Side-chain swaps in a minibinder against a plasmid stabilization protein

The target is a plasmid stabilization protein from unclassified Euryarchaeota.

Target sequence: MGPRAVAAEKALQPKQRKKLEWWIARLKQDAFAGDQIPKALIPPQLATRSGLPAPIANAWRFELPLAHRGVYTVQSTPGIGAVVLILEILSHKDYDRLFGYG

Starting binder sequence: MIVRVKLNDKYDAIIEFKLDDSGDPTKFDAALKELIDRKTGELVAVTDILFQISGLTAEQIIETIKRIWNQ

The two are predicted to dock like this:
């Protein structure tokens, strides 16, 4: 999880943490179980906030209790397969701010 | 298990490994806990990654993280 996701994880209530663990297990089985974010709506800040050197090619989201959302990307790695990178865990307001819903 | 590895000229990563649920002692889940600026030693442009696939060894995870941050 990214540093913002780690900080948000520390602030999560127990039921949010349980649901996050459920989602992590689910994504191990199916990396595409979340909702795909249209490519045109992926903010470039998503990559730069995570220190990634290139724009993110795909983004996905999942919901947590109390209107929080996790945002992740899937990296295809030759010889390894799909790797899930959870980049952000955001409140409803922070999600809207990041994705430009102002 | 926590390991510090060099990603590139700019960053070191602090990676935490936990055995995954497969029962295979060579397979791990990983979280990238910190990125450290190599020049200053401080947390700068910090990110964290959760690698959640079955069948990855610690070496594979480290190489994947290096590849992502070096393209």

All structures and outcomes here come from a structural model and are plausible but untested predictions.

1. The first mutant changes binder glutamine 52 to arginine and tryptophan 69 to aspartate. The starting design has no reliable pose, so neither old residue has known contacts. Predicted affinity decreases. The mutant is also unplaced, leaving no contacts to explain why, and the start remains the working design.

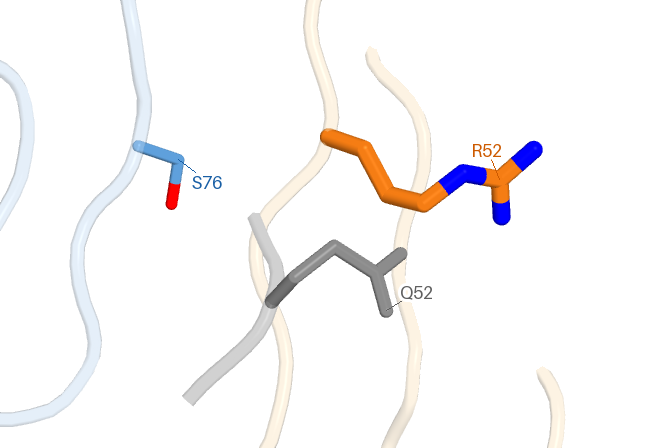
Glutamine 52 to arginine near target Ser76, with the old binder overlaid on the new pose, the old side chain gray, the new orange and the target blue. Throughout, dashed lines are the polar contacts of just the one model drawn; only those that persist from model to model count as bonds in the text.

2. Aspartate 48 goes to asparagine, leucine 50 to glutamine, phenylalanine 51 to tyrosine and glutamine 71 to methionine, all without established partners. Predicted affinity is essentially unchanged. The binding arrangement is still uncertain, and the swaps are dropped.

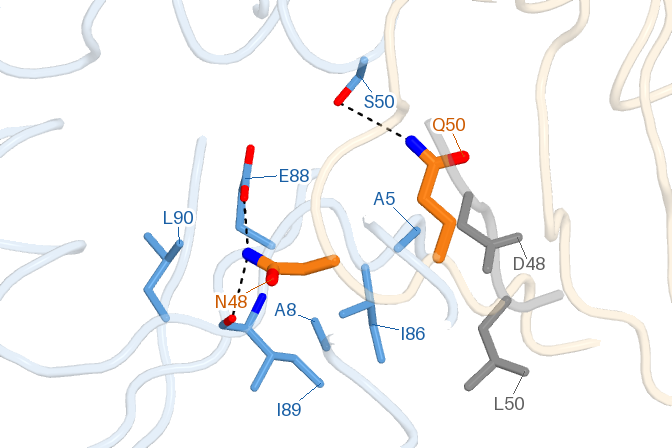
Aspartate 48 to asparagine and leucine 50 to glutamine, old binder overlaid, with target residues including Ser50, Ile86 and Glu88.

3. This mutant takes leucine 50 to lysine, isoleucine 53 to histidine, leucine 56 to phenylalanine and glutamine 60 to phenylalanine, again with no known contacts. Predicted affinity decreases. Without a dependable pose the cause is unclear, and the start is retained.

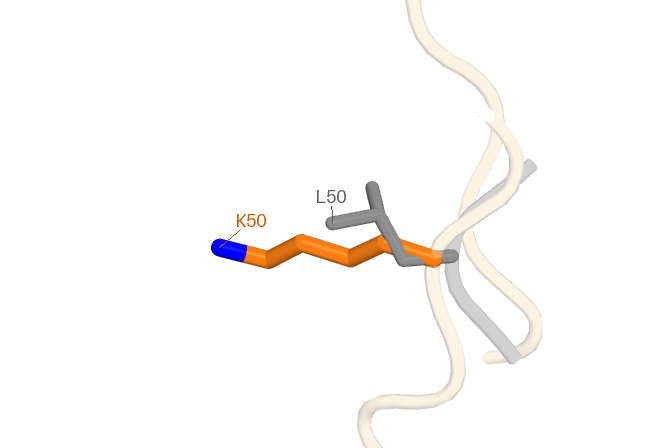
Leucine 50 to lysine, old binder overlaid, with no target residue close enough to draw.

4. Aspartate 48, in the binder's fourth strand, changes to glutamate, and glutamine 52, in the following loop, to leucine. Neither has a defined partner. Predicted affinity increases sharply, and this becomes the working design. Leu52 nestles against target Ile24, Leu27, Val84 and Ile86, and its backbone hydrogen-bonds to that of Val84. Glu48 lies against target Glu9 despite their like charges. Covering the hydrophobic patch probably drives the gain, though neither swap is tested alone.

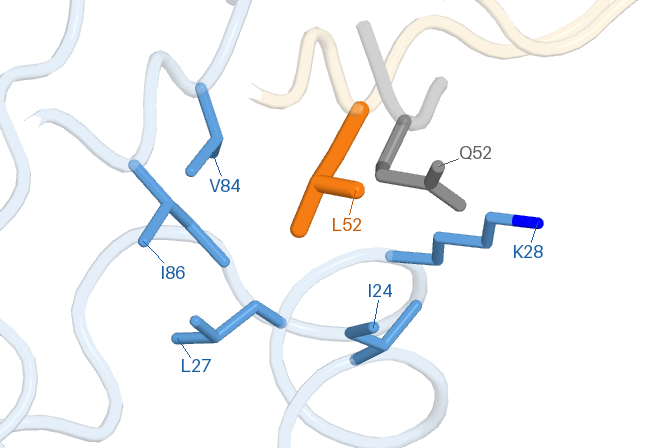
Glutamine 52 to leucine, with target Ile24, Leu27, Val84 and Ile86.

5. The swaps are aspartate 21 to glutamate, glutamate 48 to glutamine, isoleucine 49 to valine and isoleucine 68 to asparagine. On the target, Asp21 grazes Lys28, Glu48 meets Glu9, Ile49 covers Ser50, Leu85 and Leu87, and Ile68 touches Gln75 and Leu85. Predicted affinity decreases, so the mutant is discarded. Glu21 loses contact, Gln48 brushes Ile86 and Leu87, Val49 keeps only Leu85, and Asn68 hydrogen-bonds to Gln75. Binder Trp69 also leaves Leu85. Thinner hydrophobic packing overall may outweigh relief of the charge repulsion.

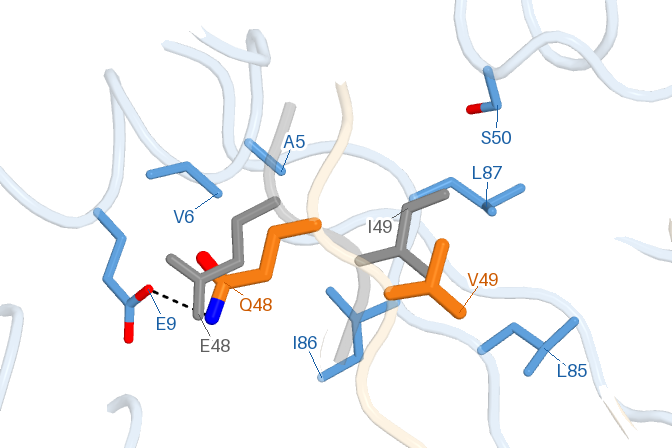
Isoleucine 49 to valine and glutamate 48 to glutamine, with target Glu9, Ser50 and Leu85 to Leu87.

6. Threonine 47, a strand residue hydrogen-bonded to target Glu88, changes to isoleucine. The result is a large increase in predicted affinity and a new working design. The pose shifts: Ile47 rests on target Ser50 and Leu87, while binder Glu48 reaches Ile24 and pairs its backbone with Ile86. Some neighboring packing is lost, but a compact, nonpolar, beta-branched residue seems to seat the strand better.

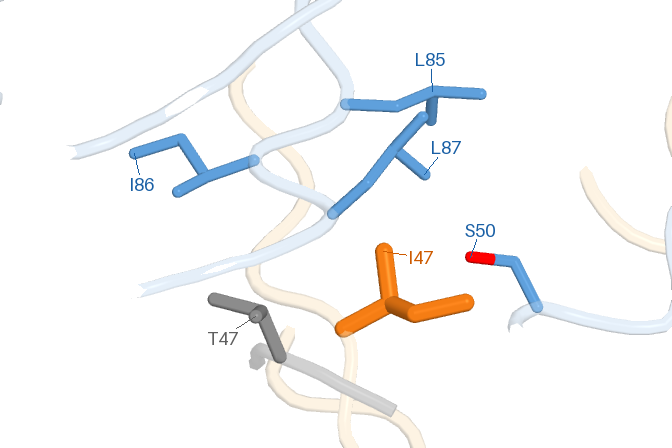
Threonine 47 to isoleucine, old binder overlaid, with target Ser50 and Leu85 to Leu87.

7. In the binder's helix, threonine 64 goes to tyrosine and arginine 67 to threonine. Thr64 contacts target Thr77 and Ile80, and Arg67 skims Thr77 and Pro78. Predicted affinity decreases steeply, and both swaps are rejected. Tyr64 adds target Val83 and a hydrogen bond to Gln75, while Thr67 has no steady partner. The pose moves, separating binder Ile47 from Leu87 and Glu48 from Ile24. The bulky ring may be displacing the binder.

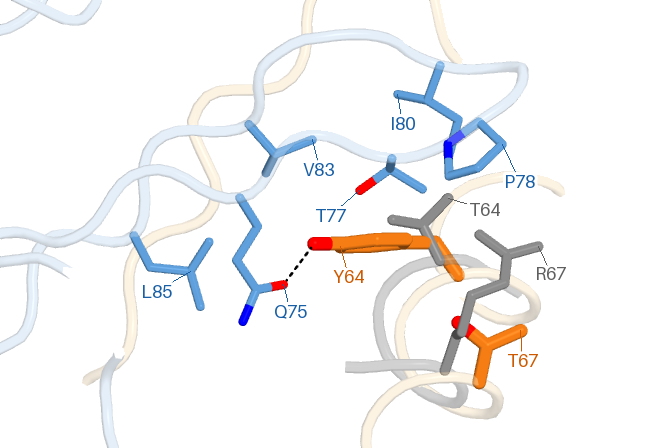
Threonine 64 to tyrosine and arginine 67 to threonine, with target Gln75, Thr77, Pro78 and Ile80.

8. Asparagine 70, a helix residue just reaching target Pro53, becomes histidine. A large decrease in predicted affinity follows, and the working design stands. His70 makes no lasting contact. Elsewhere, binder Ile47, Leu50 and Leu52 lose their links to target Leu87, Lys28 and Ala82, respectively. The effect looks indirect, and the local contacts do not explain it.

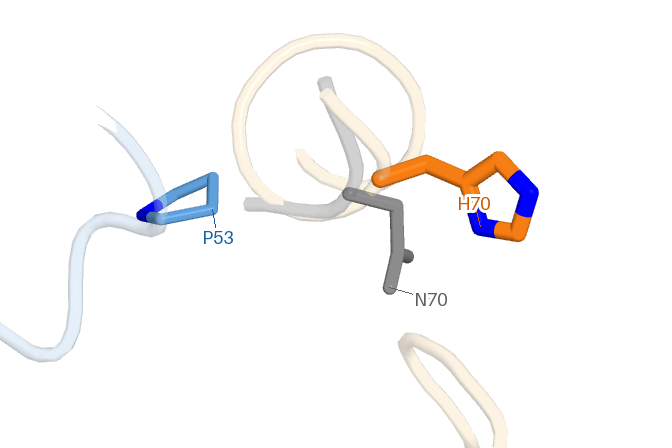
Asparagine 70 to histidine, with target Pro53.

9. This mutant changes isoleucine 2 to threonine, lysine 33 to methionine, glutamate 48 to histidine and glutamine 60 to glutamate. Only Glu48 steadily touches the target, at Ile24 and Ile86. Predicted affinity increases, and all four swaps enter the working design. His48 keeps those contacts and hydrogen-bonds to target Glu9, while the other three stay off the interface. Binder Glu34 gains a salt bridge to target Lys10, and Val46 meets Glu9. Replacing an acid with a hydrogen-bond donor near Glu9 plausibly helps, although that swap is not isolated.

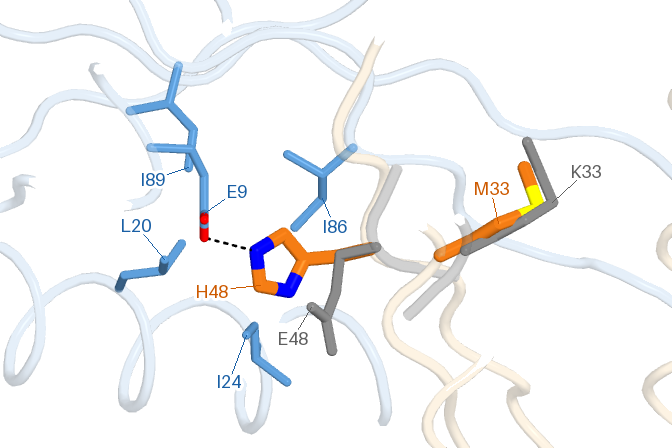
Glutamate 48 to histidine and lysine 33 to methionine, with target Glu9, Ile24 and Ile86.

10. Aspartate 29, salt-bridged to target Lys28, goes to serine, and isoleucine 68, against target Thr77 and Leu85, to valine. Predicted affinity holds steady, and neither swap is kept. Ser29 hydrogen-bonds to Lys28, perhaps compensating for the salt bridge. The shorter Val68 makes only glancing contacts, suggesting that tight packing there is dispensable.

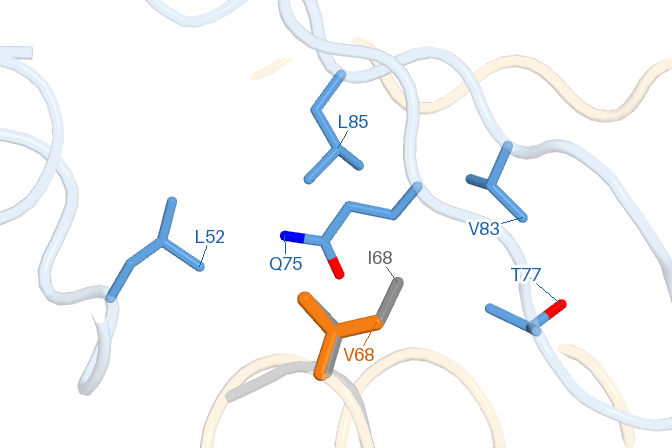
Isoleucine 68 to valine, with target Gln75, Thr77 and Leu85.

11. Phenylalanine 51 changes to tyrosine and glutamine 71 to glutamate. Phe51 lies across target Ile80 and Val83, and Gln71 hydrogen-bonds to target Gln75. Predicted affinity hardly moves, so the working design stays. Tyr51 preserves the ring contacts, while Glu71 gives up the hydrogen bond and grazes target Pro53. Either aromatic ring apparently serves.

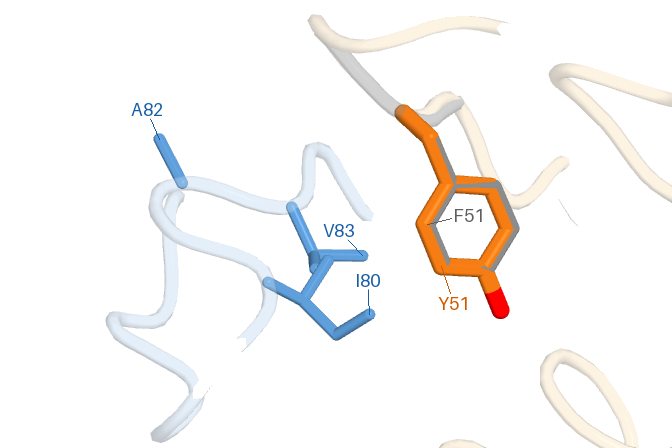
Phenylalanine 51 to tyrosine, with target Ile80, Ala82 and Val83.

12. Tyrosine 11, against target Gly51, becomes alanine, and leucine 50, among target Ile24, Leu27, Lys28 and Val84, becomes lysine. Predicted affinity is about the same, and the swaps are set aside. Ala11 loses contact. Lys50 brings a like charge near Lys28 but still touches Ile24 and keeps the backbone bond to Val84. Its long aliphatic stem may partly substitute for leucine.

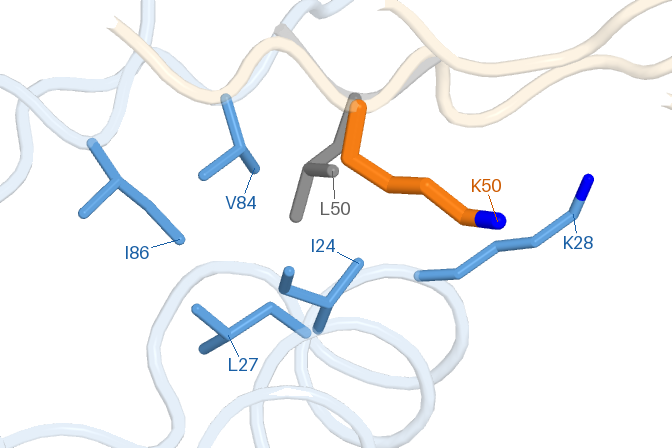
Leucine 50 to lysine, with target Ile24, Leu27, Lys28 and Val84.

13. Tyrosine 11 goes to serine, leucine 35 to phenylalanine, alanine 45 to valine and isoleucine 47 to leucine. Tyr11 touches target Gly51 and Ile47 target Ser50, which Leu35 and Ala45 also skim. Predicted affinity decreases, and the mutant is dropped. Ser11 loses contact, Phe35 still skims Ser50, Val45 presses against it, and Leu47 contacts target Leu87 instead. Rearranged packing around Ser50 may be responsible, but no single swap can be blamed.

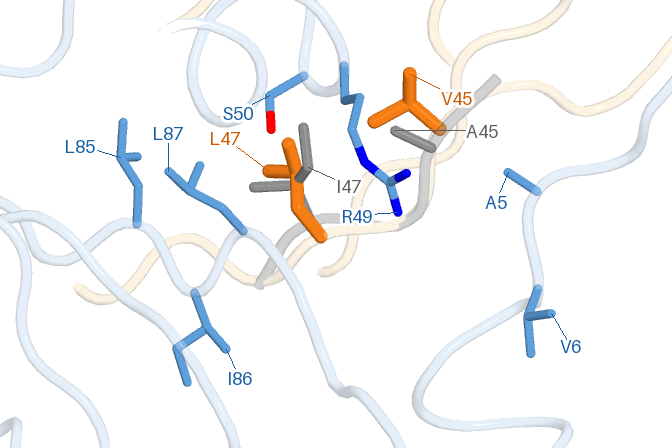
Isoleucine 47 to leucine and alanine 45 to valine, with target Val6, Ser50 and Leu87.

14. Aspartate 29, paired with target Lys28, changes to glutamine, and isoleucine 68, touching target Thr77 and Leu85, to asparagine. There is no clear change in predicted affinity, and neither is adopted. Gln29 stays against Lys28 without a salt bridge, and Asn68 rests on target Gln75. Both positions seem tolerant, so the loss in mutant 5 may stem from its other swaps.

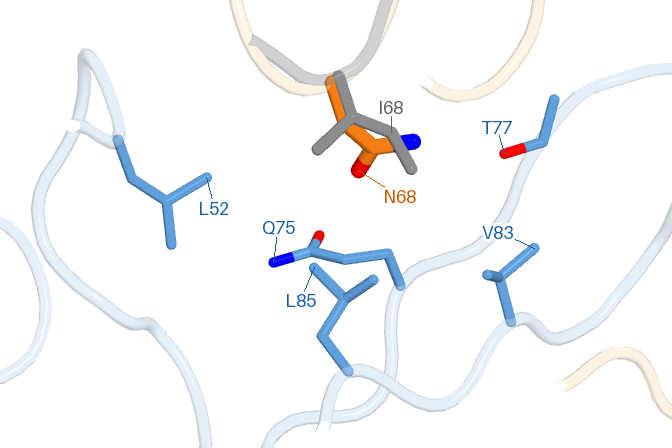
Isoleucine 68 to asparagine, with target Gln75, Thr77 and Leu85.

15. Glutamate 34, salt-bridged to target Lys10, goes to isoleucine, and asparagine 70, grazing target Pro53, to tyrosine. Predicted affinity stays level, and the working design is retained. Ile34 loses contact, suggesting the bridge contributes little. Tyr70 still grazes Pro53, so size alone is unlikely to explain histidine's effect there.

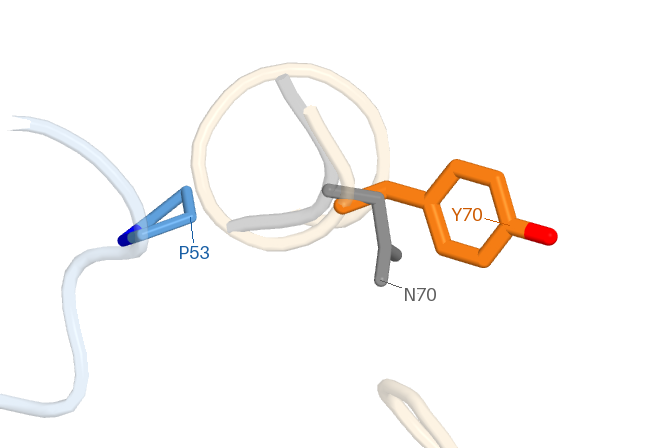
Asparagine 70 to tyrosine, with target Pro53.

16. This mutant takes isoleucine 47, against target Ser50, to tyrosine, and phenylalanine 51, against target Ile80 and Val83, to tyrosine. Predicted affinity decreases greatly, and the pair is rejected. Tyr47 hydrogen-bonds to the Ser50 backbone and reaches target Leu87, but binder Tyr11, Glu34 and Val46 lose their partners. Tyr51 keeps the ring contacts and was tolerated in mutant 11, so excess bulk at 47 is the likelier cause.

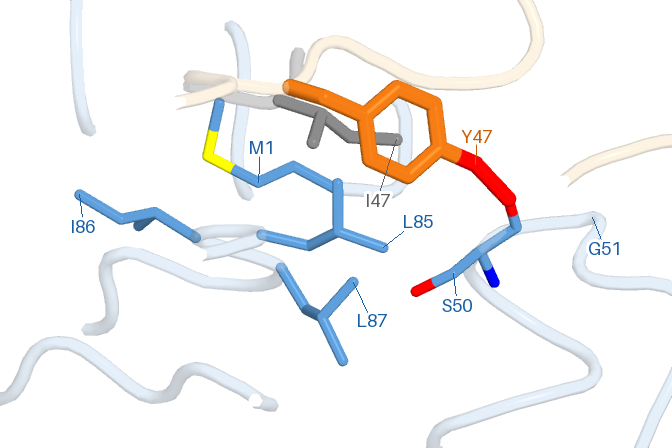
Isoleucine 47 to tyrosine, with target Ser50, Gly51 and Leu87.

17. Arginine 67, lightly touching target Pro78, becomes asparagine. Predicted affinity is little altered, and the swap is not kept. Asn67 has no steady partner. Arginine thus seems dispensable, which points toward Tyr64 as the problem in mutant 7 without proving it.

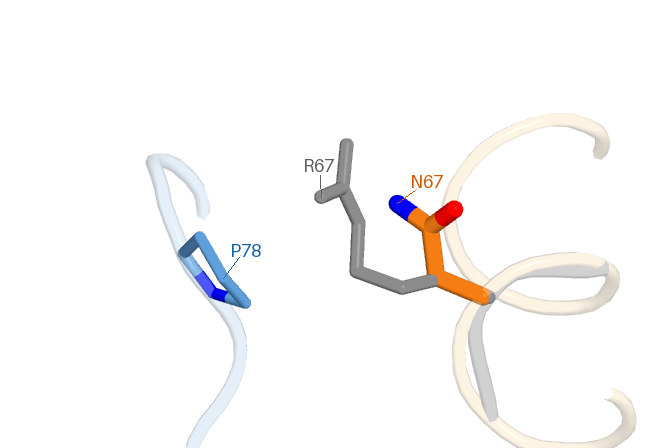
Arginine 67 to asparagine, with target Pro78.

The best design is mutant 9, with a confidently modelled interface and far higher predicted affinity than the start. It carries the substitutions Thr2, Met33, Ile47, His48, Leu52 and Glu60.

Final binder sequence: MTVRVKLNDKYDAIIEFKLDDSGDPTKFDAALMELIDRKTGELVAVIHILFLISGLTAEEIIETIKRIWNQ

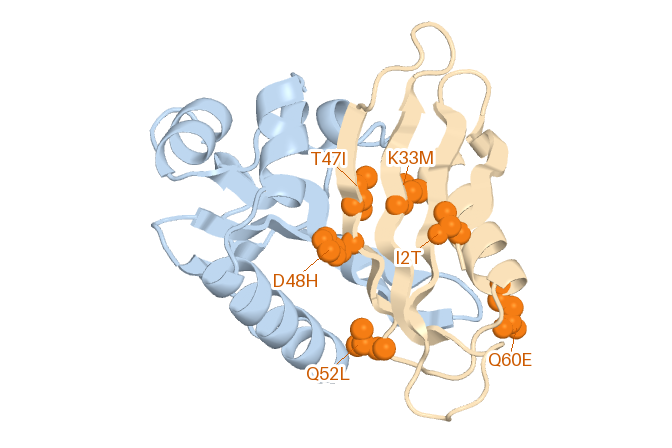
The final complex, with the target pale blue, the binder pale orange and side chains differing from the start as orange spheres.

The predictions favor a binder strand that pairs with the target's backbone at Val84 and Ile86, with hydrophobic side chains on both faces. On the binder, that means isoleucine at 47 against target Ser50, isoleucine at 49 against Leu85, a long aliphatic chain at 50 near Ile24, an aromatic ring at 51 over Ile80 and Val83, and leucine at 52 by Lys28, Ala31 and Ala82. Histidine at 48 appears to suit acidic Glu9, and Trp69 in the helix helps cover target Gly51, Leu52 and Leu85.

Binder positions 11, 29, 34, 67, 68 and 71 look more forgiving, and the salt bridges appear optional. The predictions disfavor histidine at 70 and, less certainly, tyrosine at 47 or 64, where an added hydrogen bond comes with lost contacts elsewhere.